Fitting an antibody to a TfoX N-terminal domain

The surface we are covering is a patch of methionine-rich strands, flanked by loops that carry phenylalanines and edged with lysines and arginines. It belongs to a bacterial TfoX N-terminal domain-containing protein, and our binder is an antibody Fv. Every structure and outcome here comes from computation, and none from measurement.

Here is the target: MPYDPHLADLMRDALKRRKGISEKKMFGGFCWMLNGNMLCGVEVGRFMFRVGKDLEAEALTRPGAVVIDFNGRRMGGMVWVEADACIETGLKDWISFAAQFAGSLPPK

Here is the starting binder: VH: QVQLVESGGGVVQPGRSLRLSCAASGFDFHEYFMHWVRQAPGKGLEWVALIFPGGGNTYYSDSVKGRFTISRDNSKNTLYLQLKSLRPDDTAVYYCVGTEFLNASEGLPHWGQGTLVTVSS VL: DIQMTQSPSSLSASIGDRVTITCRASRHISDNLNWYQHKPGRAPKLLIYEASSLRAGVPSRFSGSGSGTDFTFTISSLQPEDFATYYCQQTYDEHVAFGGGTKVDIK

This is the structural model for those sequences.
């Protein structure tokens, strides 16, 4: 299973009152779109947030945030956040941070 | 412009092995989900395998599981399919296919021209 | 695995006809259903994604609808270049699946 169902439930609950959110399951994974643009996702033990390249450095100063690195190739503008750190420090705060970027994009 | 070029197809005897390659250019290969899809003569499209951008997650159709291995080398922008224990019903055109991670819900938009594998005695 | 049942397997039609093809998933796949056109000797071409979204550059005579398990693909007025085989396909699951295809032939 490419994601933790409990973490997906937590994200779903944290997003339930925000307008413009749609849930997409593709290739067995879950992600959430804001006005058709990827906002966040869930894996095992961690969340993914799309913050954009301009906000990436700031995102990485937060507890549990690390770059996404695919065998030495960085996926810019995206961060992993360890679930324990994210739940303790505020899942909704991370969502609001990522929404700064995703909300600025043209709707799809 | 996304370009995908398959190679390594040919005629082989049953039970033998073959390795297909797909050279990718014109995009950030490491940000893509990659697939192999095949079509046997006179048959429909059959999905074969999927590999995630990081290379750690791989999935196979039941018809090839245990015999085929999908892999990628992001430093060389190359996708691979190792075909082992080949059977006559593996005869097909094999397509290299890609979808950008950020647009994964948008289907399979990028296809190579395909490479023919023929398995016969 | 999610099975995709596509019908009909073939049909004959004249230029200008309205063509309708259906696809059924064995489990709920939301709107994660795509449609492809495939002509002999060429790679398949994505026409529609997310059940109803037309890919850029695809003519407006192509359309799709549906959600959940039941999906429909329509060509409103068949053109000479539309004689091909059409496939539905889900990417909801990590085990991707195509429908069996519908060959559209000249009547």
């Amino acid at each position: 299973m490419p994601y933790d169902p409990h973490l997906a439930d937590l994200m779903r609950d944290a997003l339930k009152r925000r307008k413009g959110i749609s849930e997409k399951k593709m290739f067995g994974g879950f992600c959430w779109m804001l006005n058709g643009n990827m906002l966040c996702g869930v894996e095992v033990g961690r969340f993914m947030f799309r913050v954009g390249k301009d906000l990436e450095a700031e995102a990485l100063t937060r507890p549990g945030a690390v770059v996404i690195d695919f065998n030495g190739r960085r996926m810019g503008g995206m961060v992993w956040v360890e679930a324990d750190a994210c739940i303790e420090t505020g899942l909704k705060d991370w969502i609001s941070f990522a929404a700064q970027f995703a909300g600025s994009l043209p709707p799809k | 412009q996304v370009q995908l070029v398959e190679s390594g197809g040919g005629v082989v005897q049953p039970g033998r092995s073959l390795r297909l390659s797909c050279a990718a250019s014109g995009f950030d290969f490491h940000e893509y989900f990659m697939h192999w899809v095949r079509q046997a003569p006179g048959k429909g499209l059959e999905w074969v395998a999927l590999i995630f951008p990081g290379g750690g997650n791989t999935y196979y159709s039941d018809s090839v599981k245990g015999r085929f291995t999908i892999s990628r080398d992001n430093s060389k922008n190359t996708l691979y399919l190792q075909l082992k224990s080949l059977r006559p019903d593996d005869t097909a055109v094999y397509y290299c296919v890609g979808t950008e991670f950020l647009n994964a819900s948008e289907g399979l938009p990028h296809w190579g021209q395909g490479t023919l594998v023929t398995v016969s005695s | 695995d999610i099975q995709m049942t596509q019908s009909p397997s073939s049909l004959s039609a004249s230029i200008g006809d309205r063509v309708t093809i259906t696809c059924r998933a064995s489990r709920h796949i939301s709107d994660n259903l795509n449609w492809y056109q495939h002509k002999p000797g060429r790679a398949p071409k994505l026409l529609i994604y997310e059940a109803s979204s037309l890919r850029a550059g695809v003519p407006s005579r192509f359309s799709g609808s549906g959600s959940g398990t039941d999906f429909t693909f329509t060509i409103s007025s068949l053109q000479p270049e539309d004689f091909a085989t059409y496939y539905c396909q889900q990417t909801y699951d990590e085990h991707v699946a195509f429908g069996g295809g519908t060959k559209v032939d000249i009547k």

Numbering runs sequentially along each chain. Binder residues are labelled heavy or light, and all others are the target's. At the start, both chains surround F27, heavy CDR-H3 lies over the methionines, and light D31 and light E50 form salt bridges with K24. Each mutant is built on the best design so far, the template, and compared with it.

We begin with heavy F33Y + heavy F52Y + light T91Y, all at positions that touch F27. Given these mutations, the model would expect diminished binding. Heavy Y52 now meets P2 and hydrogen-bonds to the backbone of F27 and G29, while heavy G54 loses its bond to N71. The extra bulk may shift the fit, but we cannot single out a culprit.

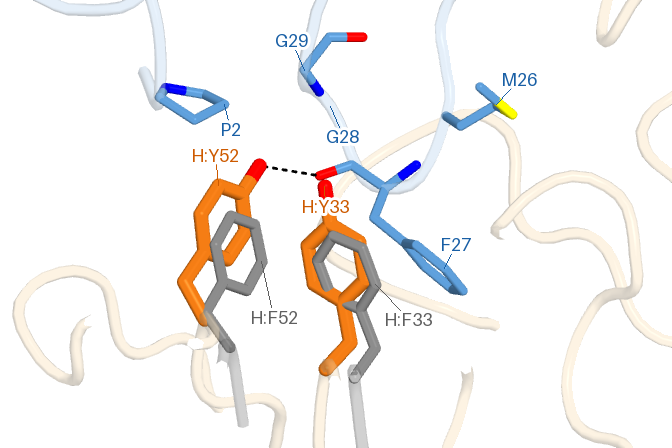
Heavy F52Y and heavy F33Y near target F27 and G29, with old side chains gray, new ones orange and target residues blue. The close-ups each come from a single predicted structure, whose polar contacts are dashed; some don't hold up in repeat predictions, and the text doesn't count them.

Next is heavy F101L + heavy L102R + light Y92W. Heavy F101 rests on M38, M48 and M75, heavy L102 on M38, R50 and M78, and light Y92 on K25, with backbone bonds to F27 and G28. The predicted effect on binding is favorable, and this becomes the template. Heavy L101 adds F70 to its contacts. Heavy R102 lies against R50 and M75 and bonds to the G76 backbone, which may offset having like charges so close. Light W92 keeps K25 and G28. For now, the mutations share the credit.

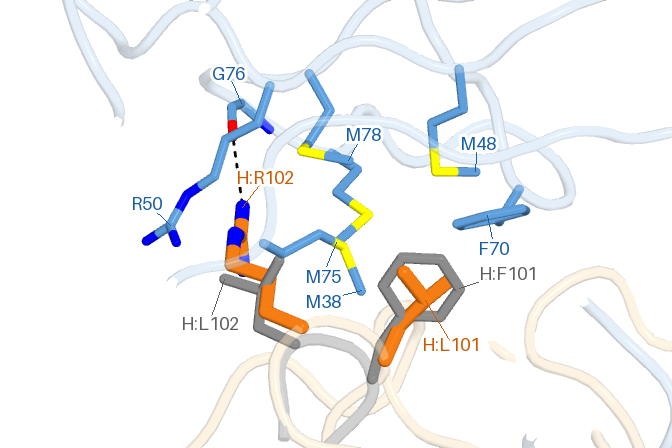
Heavy F101L and heavy L102R with target M38, M48, R50, F70, M75 and G76.

Consider heavy F33L + heavy Y59F + heavy L101I. The original residues contact, respectively, F27, just the edge of P2, and the methionines with F70. With these built in, the target is predicted to find a far looser partner. Heavy L33 still meets F27, heavy F59 has no lasting contact, and heavy I101 keeps only M75. Branching near the backbone may shorten isoleucine's reach, though the other mutations could also contribute.

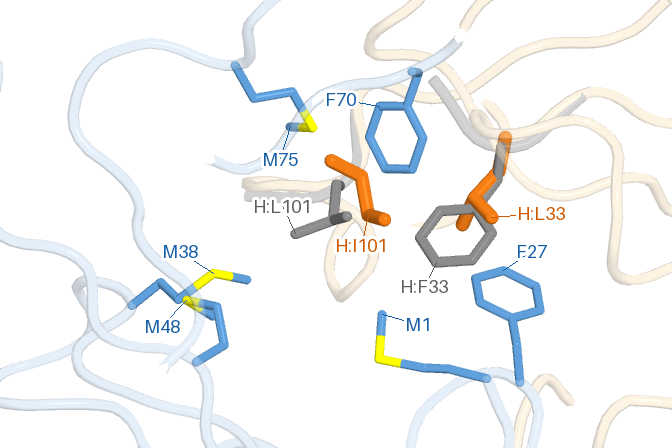
Heavy L101I and heavy F33L with target F27, M38, M48, F70 and M75.

Light E94Y replaces a CDR-L3 glutamate that only grazes F27 and G28 in the template. Predicted affinity falls sharply. The tyrosine does settle against F27, so the contacts don't explain the loss. Perhaps the acid suits this generally basic surface.

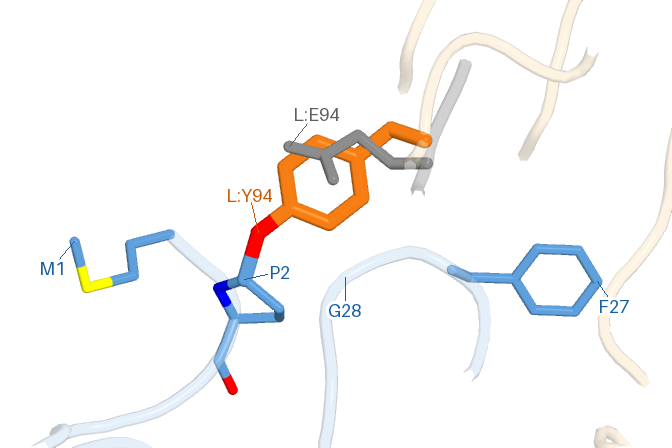
Light E94Y near target P2, F27 and G28.

Heavy G54Q adds a side chain in CDR-H2, where glycine brushes F70. It appears detrimental to modelled binding. Glutamine reaches I68 and W80, but heavy H30 and heavy P53 lose F70, and other residues take it up. The side chain probably disturbs how this target loop sits.

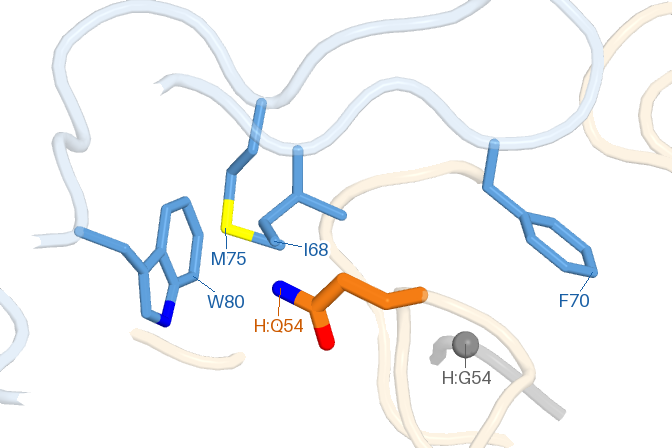
Heavy G54Q with target I68, F70 and W80.

Heavy L101K changes the leucine lying among M38, M48, F70 and M75. The model expects greatly diminished binding. It cannot place the complex reliably, so we have no new contacts to read. The likely problem is the cost of burying a charge in an oily pocket.

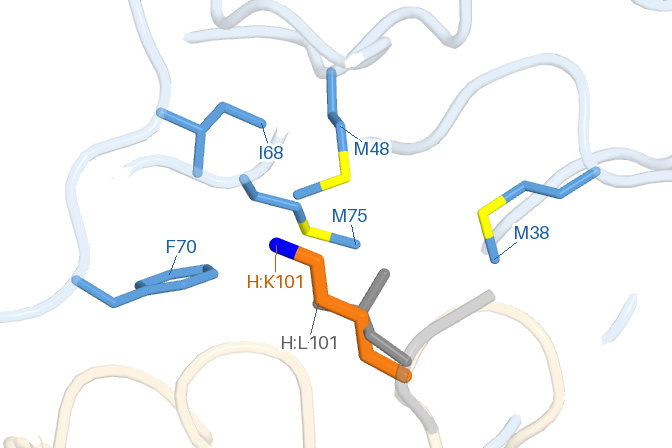
Heavy L101K laid onto the template's pose, with target M38, M48, F70 and M75.

In CDR-H1, heavy H30S replaces a histidine that leans on F70 and R73 and hydrogen-bonds to the R74 backbone. The computed effect is strongly unfavorable. Again no dependable arrangement emerges. Serine is presumably too short to supply either the ring's surface or its bond.

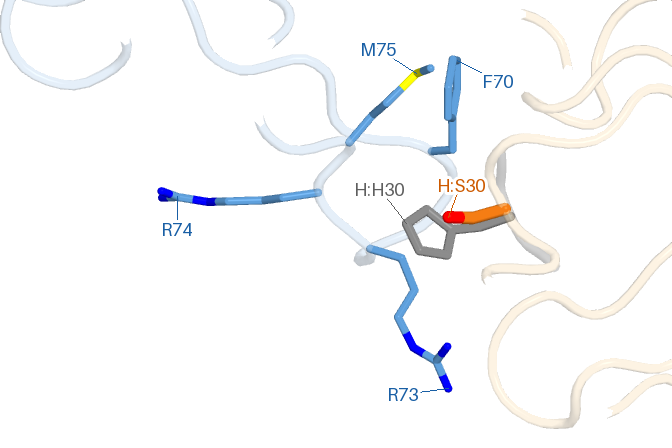
Heavy H30S laid onto the template's pose, with target F70, R73 and R74.

Heavy F52M exchanges the ring touching P2 and F27 for a flexible chain. The target is predicted to find an essentially unchanged partner, so we keep the template. Methionine contacts M1 instead, as does heavy F33. One nonpolar contact seems to substitute for another here.

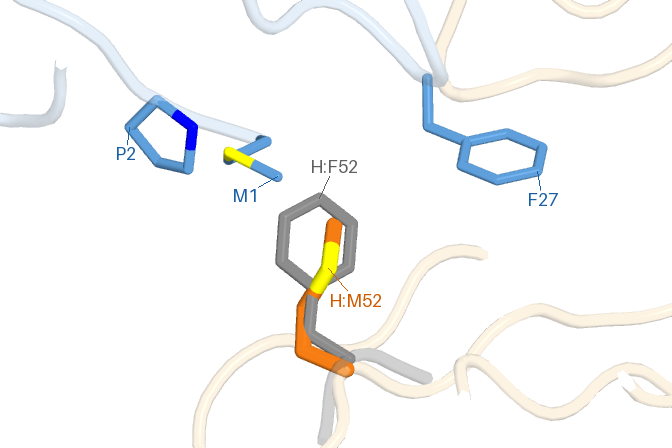
Heavy F52M with target M1, P2 and F27.

With heavy H30F we revisit the histidine beside F70, R73 and R74. Predicted affinity drops steeply. Phenylalanine touches all of these and M75, but cannot bond to the R74 backbone, and heavy N74 loses its bond to F70. Taken with serine, this suggests the position needs both a ring and a hydrogen-bonding group.

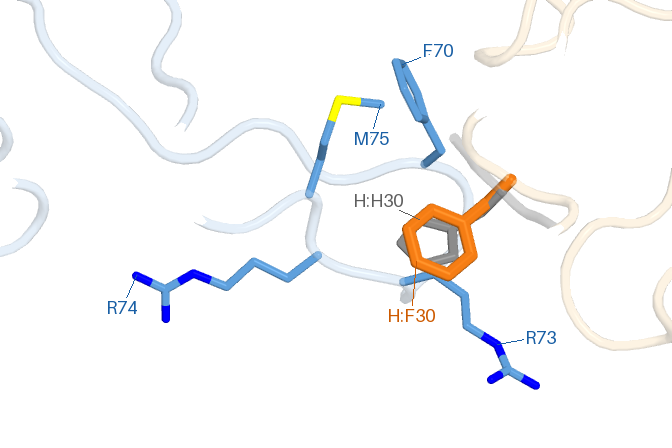
Heavy H30F with target F70, R73, R74 and M75.

Light N32I replaces a CDR-L1 asparagine that hydrogen-bonds to the K25 backbone. It appears beneficial to modelled binding, and we carry it forward in the template. Isoleucine only skims K24 and K25, while heavy L108 gains contact with F27. The loops may settle better around F27, but the contacts offer only that hint.

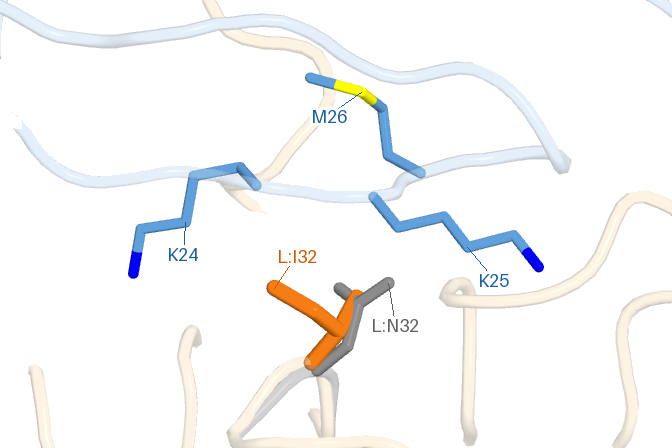
Light N32I with target K24, K25 and M26.

Now take heavy E31W + heavy L101M + heavy A104W. The glutamate touches M75, the leucine fills the methionine pocket, and the alanine sits against M26 and F27. The model expects much weaker binding. Heavy W31 adds M78, heavy M101 loses M38 and F70, and heavy W104 leaves F27 to spread over K24, K25, M26 and C31. The tryptophans may crowd the interface, though no mutation is isolated.

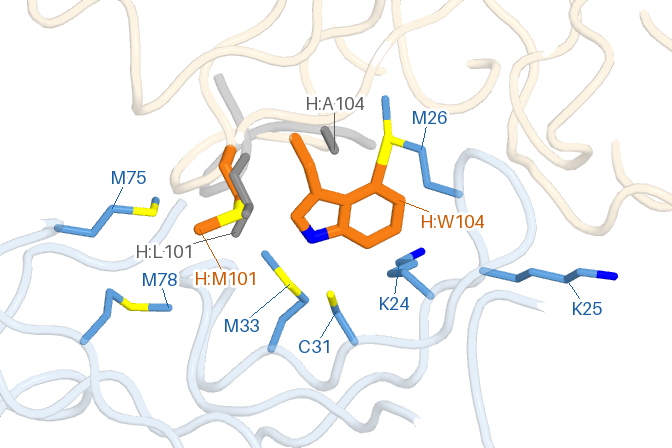
Heavy L101M and heavy A104W with target K24, K25, M26, C31 and M75.

Light W92Y restores the starting residue where tryptophan rests on K25 and makes a backbone bond to G28. The predicted effect is about null, and tryptophan stays. Tyrosine keeps those contacts and regains the backbone bond to F27. Either ring seems to serve, so our earlier gain probably came from heavy F101L + heavy L102R, which remain untested separately.

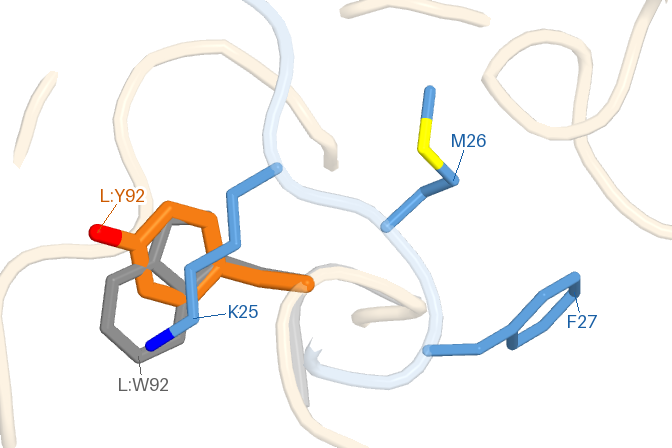
Light W92Y with target K25, M26 and F27.

Next door, light D93I changes an aspartate in only faint contact with F27 and G28. The target is predicted to find this a much looser partner. The model settles on no convincing complex. So faint a contact cannot explain that, but aspartate may help shape CDR-L3 or supply useful charge.

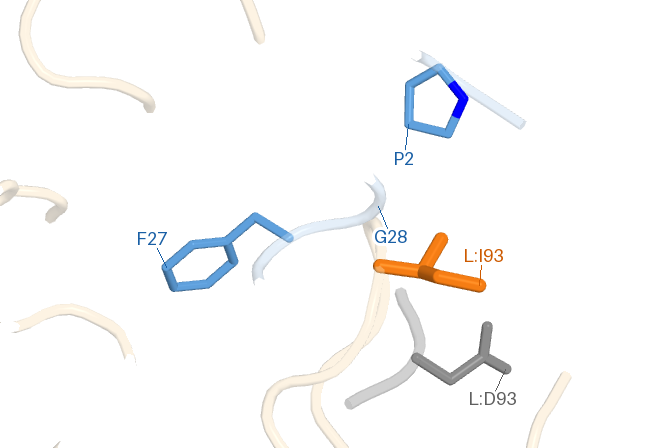
Light D93I laid onto the template's pose, with target P2, F27 and G28.

Heavy L50N alters a CDR-H2 leucine that presses against F27. Computed affinity falls. Asparagine hardly reaches the ring, and a polar amide is probably a poor lining for this nonpolar cavity.

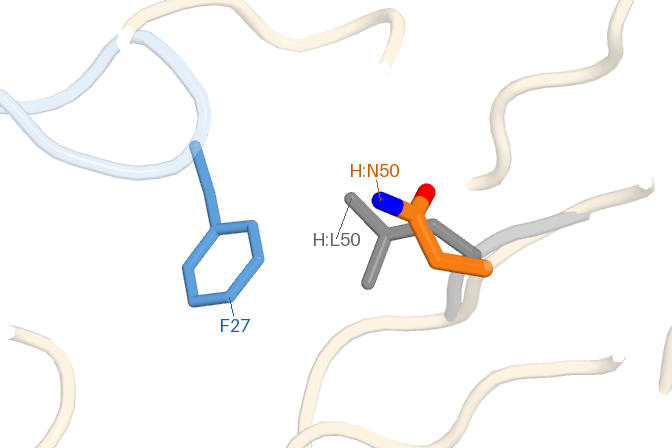
Heavy L50N beside target F27.

Heavy E31V replaces the glutamate lying against M75. It appears detrimental to predicted binding. Valine touches both F70 and M75, but heavy R102 loses its bond to G76. Glutamate may help position that arginine or balance the nearby positive charge.

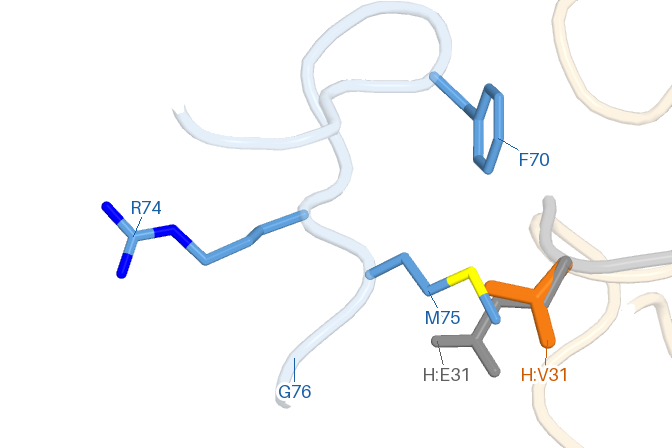
Heavy E31V with target F70, R74, M75 and G76.

Our best design therefore carries heavy F101L + heavy L102R + light N32I + light Y92W. It is predicted to bind far better than the start, with a confidently modelled interface.

Here is its sequence: VH: QVQLVESGGGVVQPGRSLRLSCAASGFDFHEYFMHWVRQAPGKGLEWVALIFPGGGNTYYSDSVKGRFTISRDNSKNTLYLQLKSLRPDDTAVYYCVGTELRNASEGLPHWGQGTLVTVSS VL: DIQMTQSPSSLSASIGDRVTITCRASRHISDILNWYQHKPGRAPKLLIYEASSLRAGVPSRFSGSGSGTDFTFTISSLQPEDFATYYCQQTWDEHVAFGGGTKVDIK

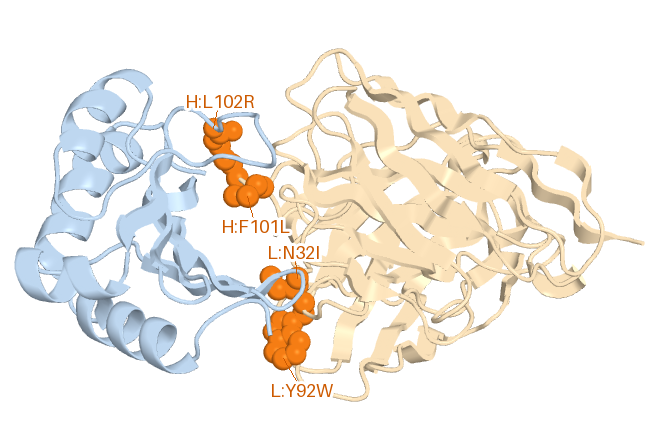
The whole final complex, with the target pale blue, the binder pale orange and side chains that differ from the start as orange spheres.

So what does this target want? The predictions favor a largely nonpolar enclosure for F27, with leucine at heavy 50, phenylalanine at heavy 33 and alanine at heavy 104, while heavy 52 accepts phenylalanine or methionine. They favor leucine at heavy 101 in the methionine pocket, paired with arginine at heavy 102 reaching the G76 backbone. Along the F70 loop, they favor histidine at heavy 30 and glycine at heavy 54. Near K25, they favor isoleucine at light 32 and either tryptophan or tyrosine at light 92.

They also favor keeping the acids at heavy 31, light 93 and light 94, and the best design retains salt bridges from light D31 and light E50 to K24 and from heavy E106 to K108. The changes to avoid, by these predictions, are charge in the methionine pocket, a polar residue at heavy 50, and losing the hydrogen-bonding ring at heavy 30. Be wary, too, of adding bulk just to touch more of the target, since new contacts here often come with weaker predicted binding.